# A minibinder against PTS sugar transporter subunit IIA

The binder covered a largely nonpolar patch of leucine, phenylalanine and methionine, bordered by polar and charged side chains, on PTS sugar transporter subunit IIA from Liquorilactobacillus satsumensis.

Target sequence: MKLFEKFKKVEPKDEWEIKVGAPVSGRRISMAALDDSLFASGAMGVCCGIHPQEGAIFSPCKGEVVQLAETKHAFGIRTAEGIEVLVHLGIDTVEMNGEGFTTLIQKGDEVKKGQLVMKMDLDKIRKAKYETTVITIITNTNQFADVHPIGAEQLVVGEDLLSIQK

Starting minibinder, 73 residues: DDDDSRDSSLAQFLEFLMDYYANDPDASAAERLREMIERVREALKEEGDDDALELLERPVARFEKLVEEKKKQ

A model of the two together, with the target as the first chain:
Amino acid sequence: MKLFEKFKKVEPKDEWEIKVGAPVSGRRISMAALDDSLFASGAMGVCCGIHPQEGAIFSPCKGEVVQLAETKHAFGIRTAEGIEVLVHLGIDTVEMNGEGFTTLIQKGDEVKKGQLVMKMDLDKIRKAKYETTVITIITNTNQFADVHPIGAEQLVVGEDLLSIQK
Amino acid sequence: DDDDSRDSSLAQFLEFLMDYYANDPDASAAERLREMIERVREALKEEGDDDALELLERPVARFEKLVEEKKKQ
Repeated sequence: MKLFEKFKKVEPKDEWEIKVGAPVSGRRISMAALDDSLFASGAMGVCCGIHPQEGAIFSPCKGEVVQLAETKHAFGIRTAEGIEVLVHLGIDTVEMNGEGFTTLIQKGDEVKKGQLVMKMDLDKIRKAKYETTVITIITNTNQFADVHPIGAEQLVVGEDLLSIQK
Repeated sequence: DDDDSRDSSLAQFLEFLMDYYANDPDASAAERLREMIERVREALKEEGDDDALELLERPVARFEKLVEEKKKQ
């Protein structure tokens, strides 16, 4: 339970805190409210979603591209601190077989926080009857002392989304 | 709907994570992925999503084979 921890400012001198940013501008969706029970359960790691306002997708953090789905609906970044961040574009969008997605990166690339990395065609995805929710997951959540959502309900690209504390 | 893209997306998500392990293997990564796989199984069992559980069988088997291959290197 994190309620007690929310009242305590945590900036430990012996630890770090890293914040990953919103990969897209839009309205935040809590993990529990995600329309996919596996993501919502936290089984894949602490995550949250964003209902995107536009289709340009930016890296949530500085790091190396370690994964890029063949159908371009997901990518993964590993930070220098060992944080593993996955961004999943839409729900069930693998079924589009790459239609509606454009990548500007490849596996092995170094990216900066806020760098444009992918594009979603929101109209095409919605016409195909898929949800456009962009989910950001810390897949190795269990390696850290704490991972929790931070920041506003309405987000602009790069604003704080998730906090990871060693 | 017979074309359950959510279950296919979950299986592909797990293969995506297993590819990640293959690119940076260590014993701690293997254990973390096993723990995540078990949490995923438990969540799907709690929901009664037998189709999604079946979709996990092949990626999990591939993961264990990969772990065994890395131990021999």

All structures and outcomes were computed, and none was confirmed by experiment.

On the binder's first helix, F13 lay against target F39, M44 and L86, and F16 against target Q67, L68 and L86, while Y20 hydrogen-bonded to target R78 and E84. On the second helix, R32 formed a salt bridge with target E84, M36 met target M44, and V40 met target L38. Each trial introduced one or more mutations into the incumbent, the best binder design up to that point.

## The central patch and its polar border

Trial 1, D3M/L17A, was predicted to impair binding. Neither of these first-helix residues had been in steady contact with the target, yet the variant could not be placed reliably. The contacts did not explain the loss.

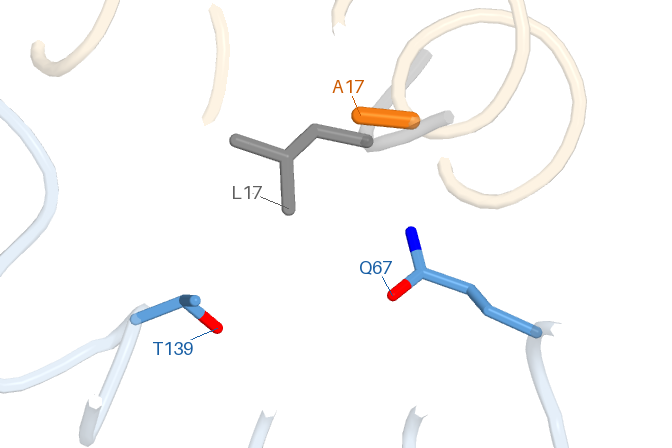
L17A near target Q67 and T139, with the old side chain in gray, the new one in orange and target residues in blue. Dashes in these pictures mark polar contacts in a single prediction; the text counts only contacts that most of the models share.

In trial 2, F16L/Y20A/R32I was expected to reduce affinity. It removed the rings that lay along the target's V66–L68 strand, the hydroxyl that bonded to target R78 and E84, and the positive charge paired with E84. No dependable bound arrangement emerged, and any of these losses could have been responsible.

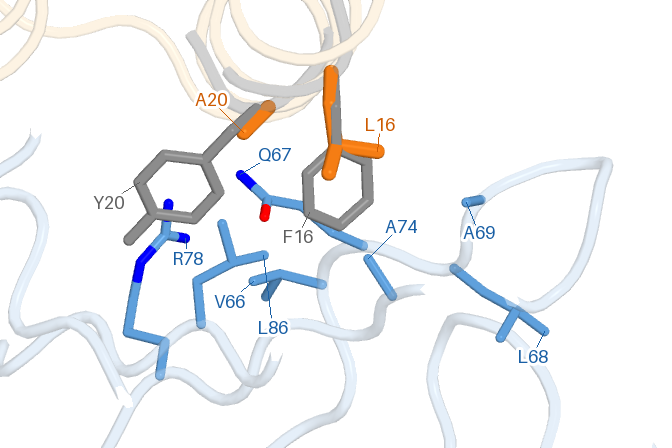
F16L/Y20A with target V66, Q67, L68, R78 and L86.

The calculation disfavored R32K/R39H in trial 3. Binder R32 had paired with target E84 and rested on Q143, while binder R39 had hydrogen-bonded to the backbone of target A43. Lysine and histidine may have lacked the reach and bonding geometry of arginine, although the variant's position was too uncertain to check this.

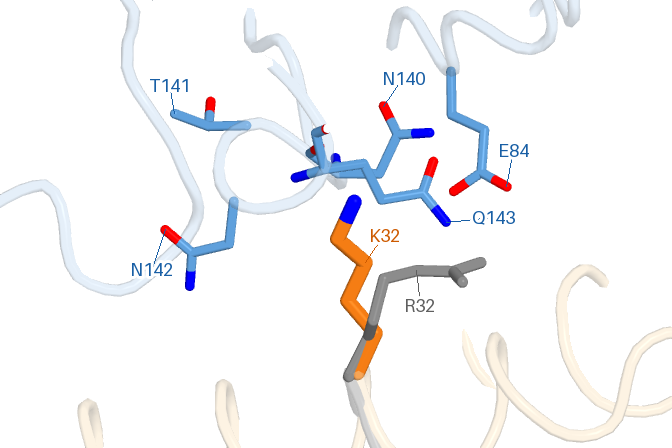
R32K, overlaid on the incumbent's pose, with target E84, N140, N142 and Q143.

F13Y/R32K, trial 4, was predicted to diminish binding, and it gave no trustworthy complex. Binder F13 had sat against target F39, M44 and L86, nonpolar surroundings in which a hydroxyl could be costly to bury. R32K had also been part of the previous trial, however, so the tyrosine could not be singled out.

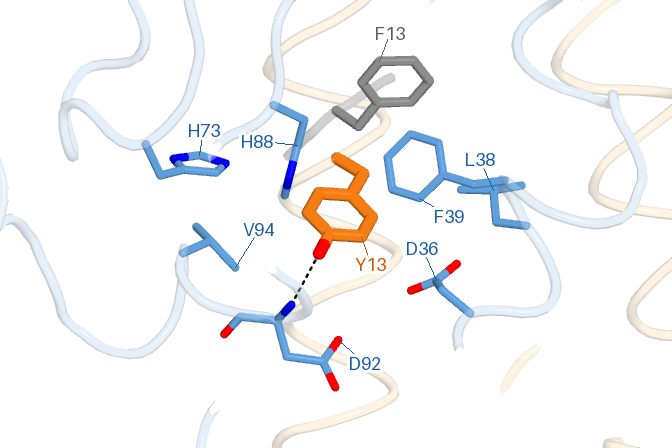
F13Y among target L38, F39, H73, H88 and D92.

Trial 5 introduced R32H/V40A, which was expected to reduce affinity. Histidine, being mostly uncharged, was probably a poor substitute in the salt bridge to target E84, and alanine offered less surface than valine to target L38. The new contacts could not be established.

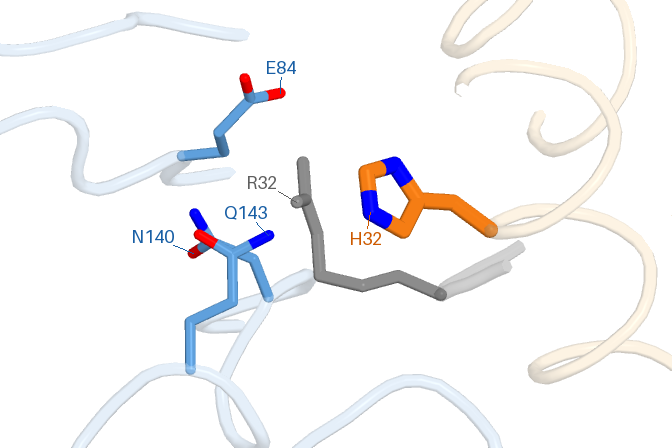
R32H beside target E84, N140 and Q143.

Y20R/D24E was disfavored by the calculation in trial 6. Binder Y20 had combined packing on target V66 and Q67 with hydrogen bonds to R78 and E84, and D24 in the binder's loop had formed a salt bridge with target R78. The new arginine might have been repelled by R78, but no clear pose was available to show it. The starting design remained the incumbent.

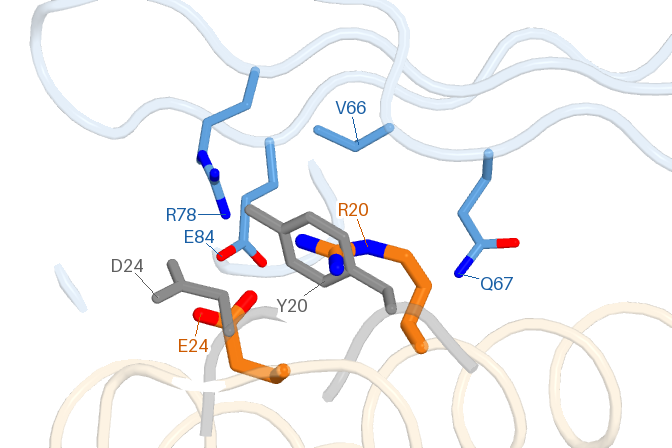
Y20R/D24E, overlaid on the incumbent's pose, with target V66, Q67, R78 and E84.

## The nonpolar helix faces and the connecting loop

Trial 7, V40I, was predicted to improve binding. On the second helix, valine had reached only target L38, whereas isoleucine reached both L38 and M44. Its extra carbon plausibly filled space between these nonpolar side chains, outweighing the loss of packing between binder Y20 and target E84. V40I was carried forward.

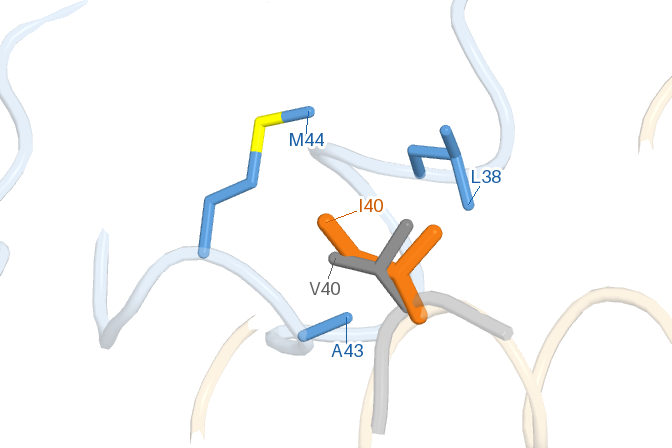
V40I with target L38, A43 and M44.

In trial 8, L10I/R32T/I40L was expected to reduce affinity sharply. Binder L10 and I40 had both leaned on target L38, and exchanging their isomers preserved size but moved the branch points. Threonine also removed the charge facing target E84. With no reliable model of the complex, the effects of shape and charge could not be separated.

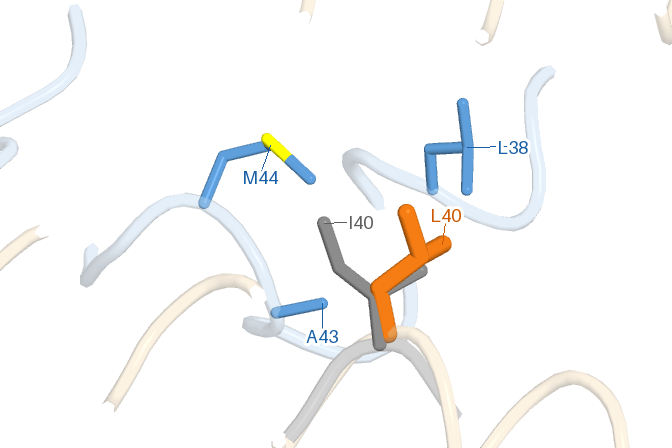
I40L with target L38, A43 and M44.

The calculation strongly disfavored F16L/L17P/M36S in trial 9, and left the binder's placement unresolved. Binder F16 had covered target Q67, A69, A74 and L86, L17 had grazed target Q67 and L86, and M36 had rested on target M44. The smaller side chains at 16 and 36 gave up nonpolar surface, while proline probably distorted the first helix.

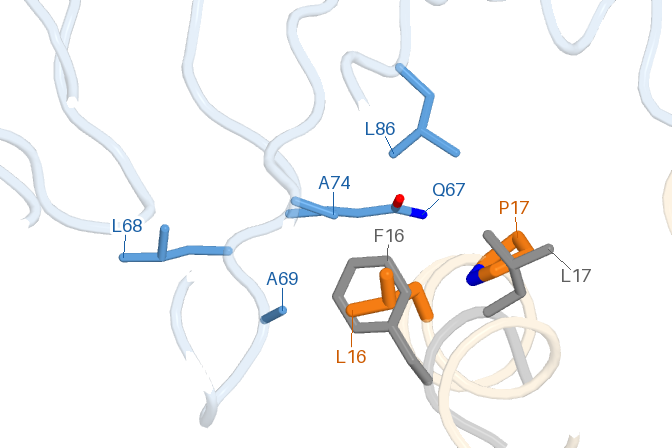
F16L/L17P facing target Q67, L68, A69, A74 and L86.

Trial 10, F16V/R32N/E47S, was predicted to impair binding. It shortened the side chains that had packed near target L86, paired with target E84 and hydrogen-bonded to target S37, respectively. Lost reach was a reasonable explanation, though the variant had no well-defined binding mode.

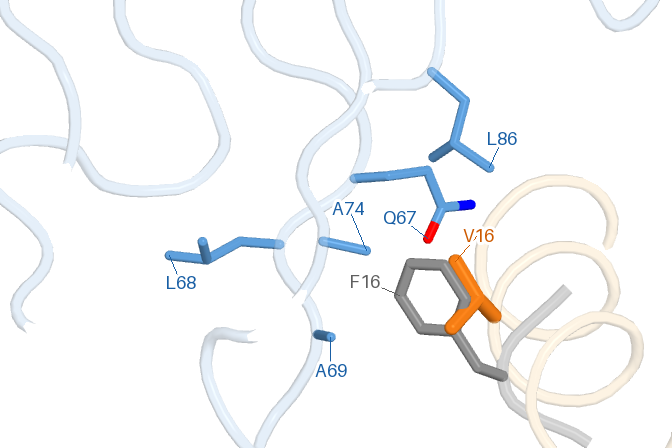
F16V facing target Q67, L68, A69, A74 and L86.

D26T alone, in trial 11, was predicted to diminish binding. This loop residue had no lasting contact with the target, so contacts did not account for the result or for the uncertain pose. Such sensitivity suggested that the modelled complex was fragile at this stage, a reason to read the preceding losses cautiously. The V40I design stayed the incumbent.

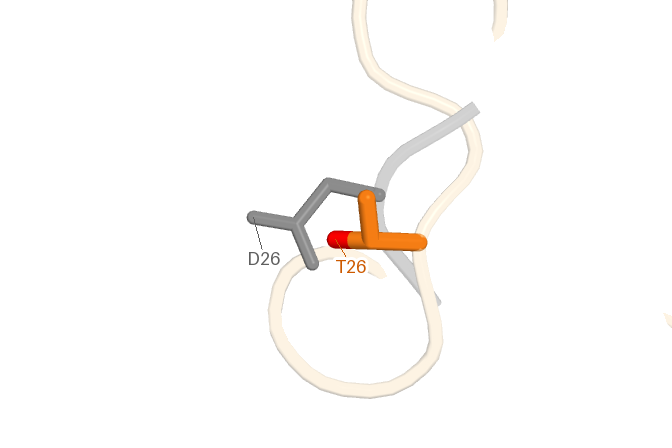
D26T in the binder's loop, with no target residue near enough to draw.

## The first helix and the acidic rim

Trial 12, S5K/S8R/L17Q, was predicted to boost binding greatly. Both serines had only brushed target E95. Now K5 lay against target E95 and Y130, and R8 formed a salt bridge with E95, as suited long, positive side chains beside an acidic surface. Farther along the helix, Q17 replaced a marginal leucine contact with a hydrogen bond to target Q67.

Elsewhere, binder R6 gained a hydrogen bond to target S37 and Y20 regained its packing on target E84, while F13 lost a contact with target H88. Better matching of charges and of polar groups may both have contributed. All three mutations were kept, with their individual shares unknown.

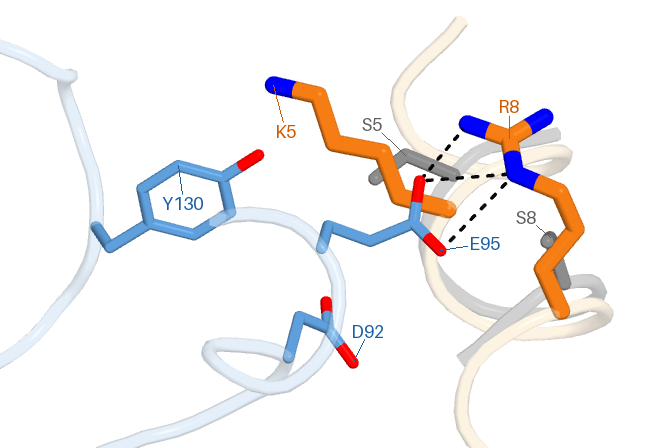
S5K/S8R near target D92, E95 and Y130.

L10Q/M18I was expected to enhance affinity in trial 13. Glutamine preserved leucine's contact with target L38 and added a hydrogen bond to target D36, a sensible fit for the boundary between nonpolar and acidic surfaces. Binder R6 exchanged its bond to target S37 for a salt bridge with D36 and a hydrogen bond to the backbone of D35. Binder position 18 made no stable contact before or after, so the contacts pointed to L10Q without isolating it. Both mutations entered the incumbent.

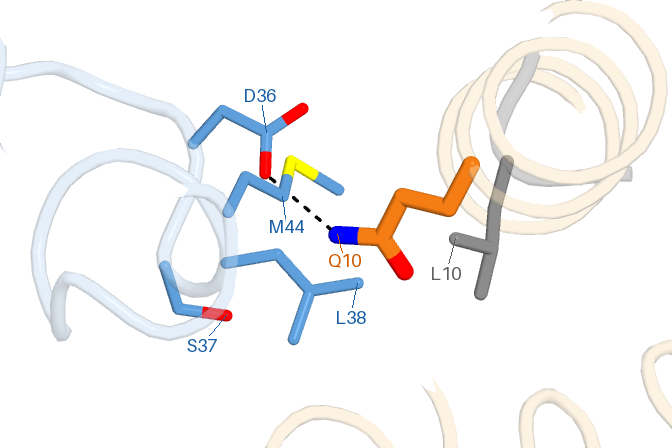
L10Q with target D36, S37, L38 and M44.

## The flanks of the interface

In trial 14, the calculation favored Y21F/A43V. Binder A43 had scarcely reached target L38 and S41, whereas valine settled against S37, L38 and S41 on that short target helix. Meanwhile, binder Y21 had hydrogen-bonded to and rested on target E84, and phenylalanine retained neither interaction. The added packing may have outweighed this loss, but neither mutation was tried alone. The pair was carried forward.

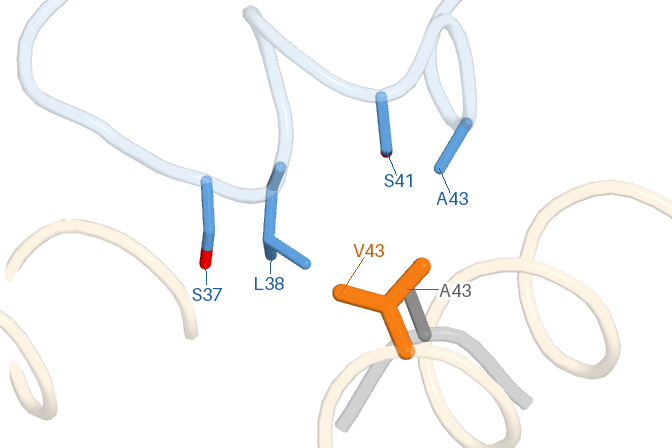
Binder A43V against target S37, L38, S41 and A43.

Trial 15, Q10L/R32Q, was predicted to impair binding. Leucine still touched target L38 but lost the hydrogen bond to D36, and binder R6 left target D35 and D36 for S37, reversing the shift of trial 13. Binder Q32 stayed against target Q143 but had no salt bridge to E84. A new hydrogen bond from binder E35 to target N142 apparently did not make up for these losses.

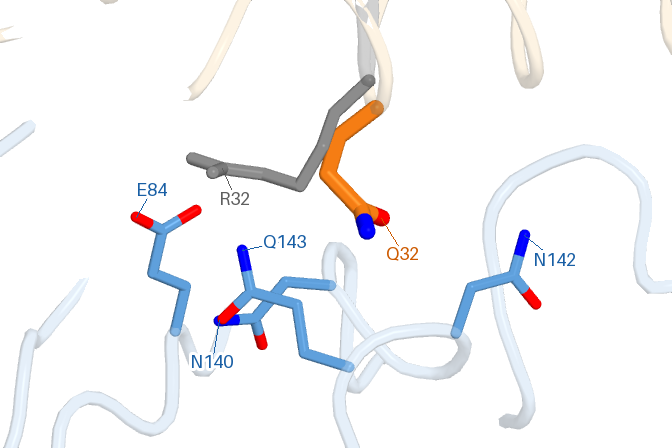
R32Q beside target E84, N140, N142 and Q143.

V43A/E47F left predicted binding about the same in trial 16. Alanine made only glancing contact with target L38, S41 and A43, while phenylalanine traded glutamate's hydrogen bond to target S37 for packing on S37 and L38. The ring, one helical turn away, may have replaced the coverage that valine had provided. The incumbent was retained.

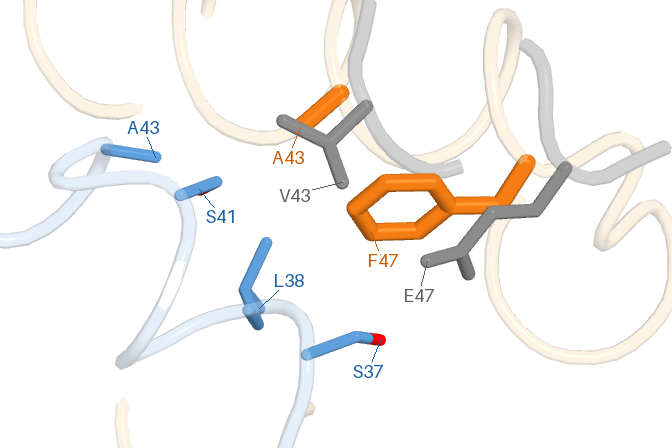
Binder V43A/E47F against target S37, L38, S41 and A43.

Trial 17, D3S/Q12D, was neither favored nor disfavored by the calculation, and was not adopted. Binder position 3 had no persistent target contact with either side chain, and aspartate at 12 lay against target V94 as glutamine had.

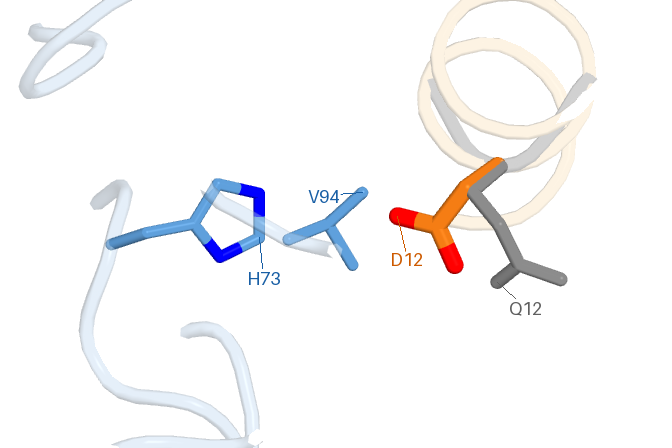
Q12D near target H73 and V94.

In trial 18, R8L/Y20V was expected to reduce affinity. Leucine lost the salt bridge to target E95 and only skimmed that residue. Valine kept contact with target Q67 but lost tyrosine's packing on V66 and E84 and its hydrogen bonds to R78 and E84. Binder K5 gained a hydrogen bond to target Y130, and D24 a salt bridge with target R78, apparently without compensating. Both mutations put nonpolar groups opposite charged partners, and either could have caused the decline.

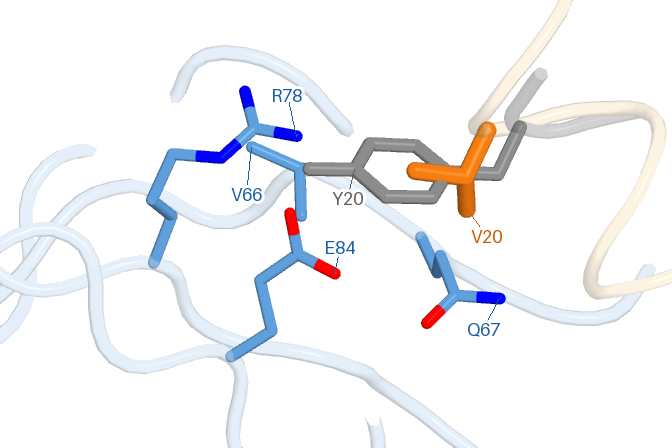
Y20V with target V66, Q67, R78 and E84.

Q12D alone, trial 19, was expected to leave affinity essentially unchanged. Contact with target V94 again persisted, suggesting that it needed neither glutamine's length nor its neutrality. By comparison with trial 17, D3S also appeared to matter little. The incumbent stood.

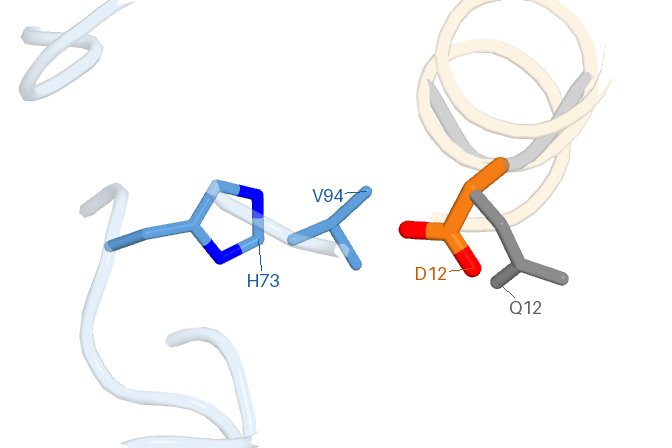
Q12D as a single mutation, beside target H73 and V94.

## The whole interface

The best design was that of trial 14. It carried S5K/S8R/L10Q/L17Q/M18I/Y21F/V40I/A43V and was predicted to bind far better than the starting design.

Final sequence: DDDDKRDRSQAQFLEFQIDYFANDPDASAAERLREMIERIREVLKEEGDDDALELLERPVARFEKLVEEKKKQ

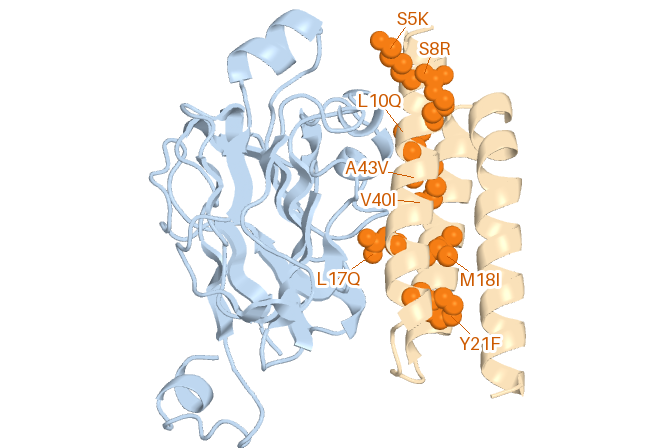
The final complex, with the target in pale blue, the binder in pale orange and side chains that differ from the start as orange spheres.

The predictions favored a nonpolar center, with binder F13 and F16 over target F39, M44, L68 and L86, and binder M36 on target M44. Around target L38 they favored isoleucine at binder position 40, the only gain traced to a single mutation, and nearby nonpolar bulk such as V43.

Around that center, the favored designs matched the target's polar groups. Binder K5, R6 and R8 presented positive charge to the acidic rim of target D35, D36, D92 and E95. Glutamines at 10 and 17 hydrogen-bonded to target D36 and Q67, Y20 bonded to target R78 and E84, and R32 paired with target E84. Binder position 12 tolerated aspartate.

The predictions argued against shrinking F16 or Y20, replacing R32, putting proline in the first helix, or using leucine at 8 or 10 opposite the acidic rim. Each of these was tested only alongside other mutations, so the evidence was firmer for the overall pattern, a well-filled nonpolar center with complementary polar edges, than for any one position.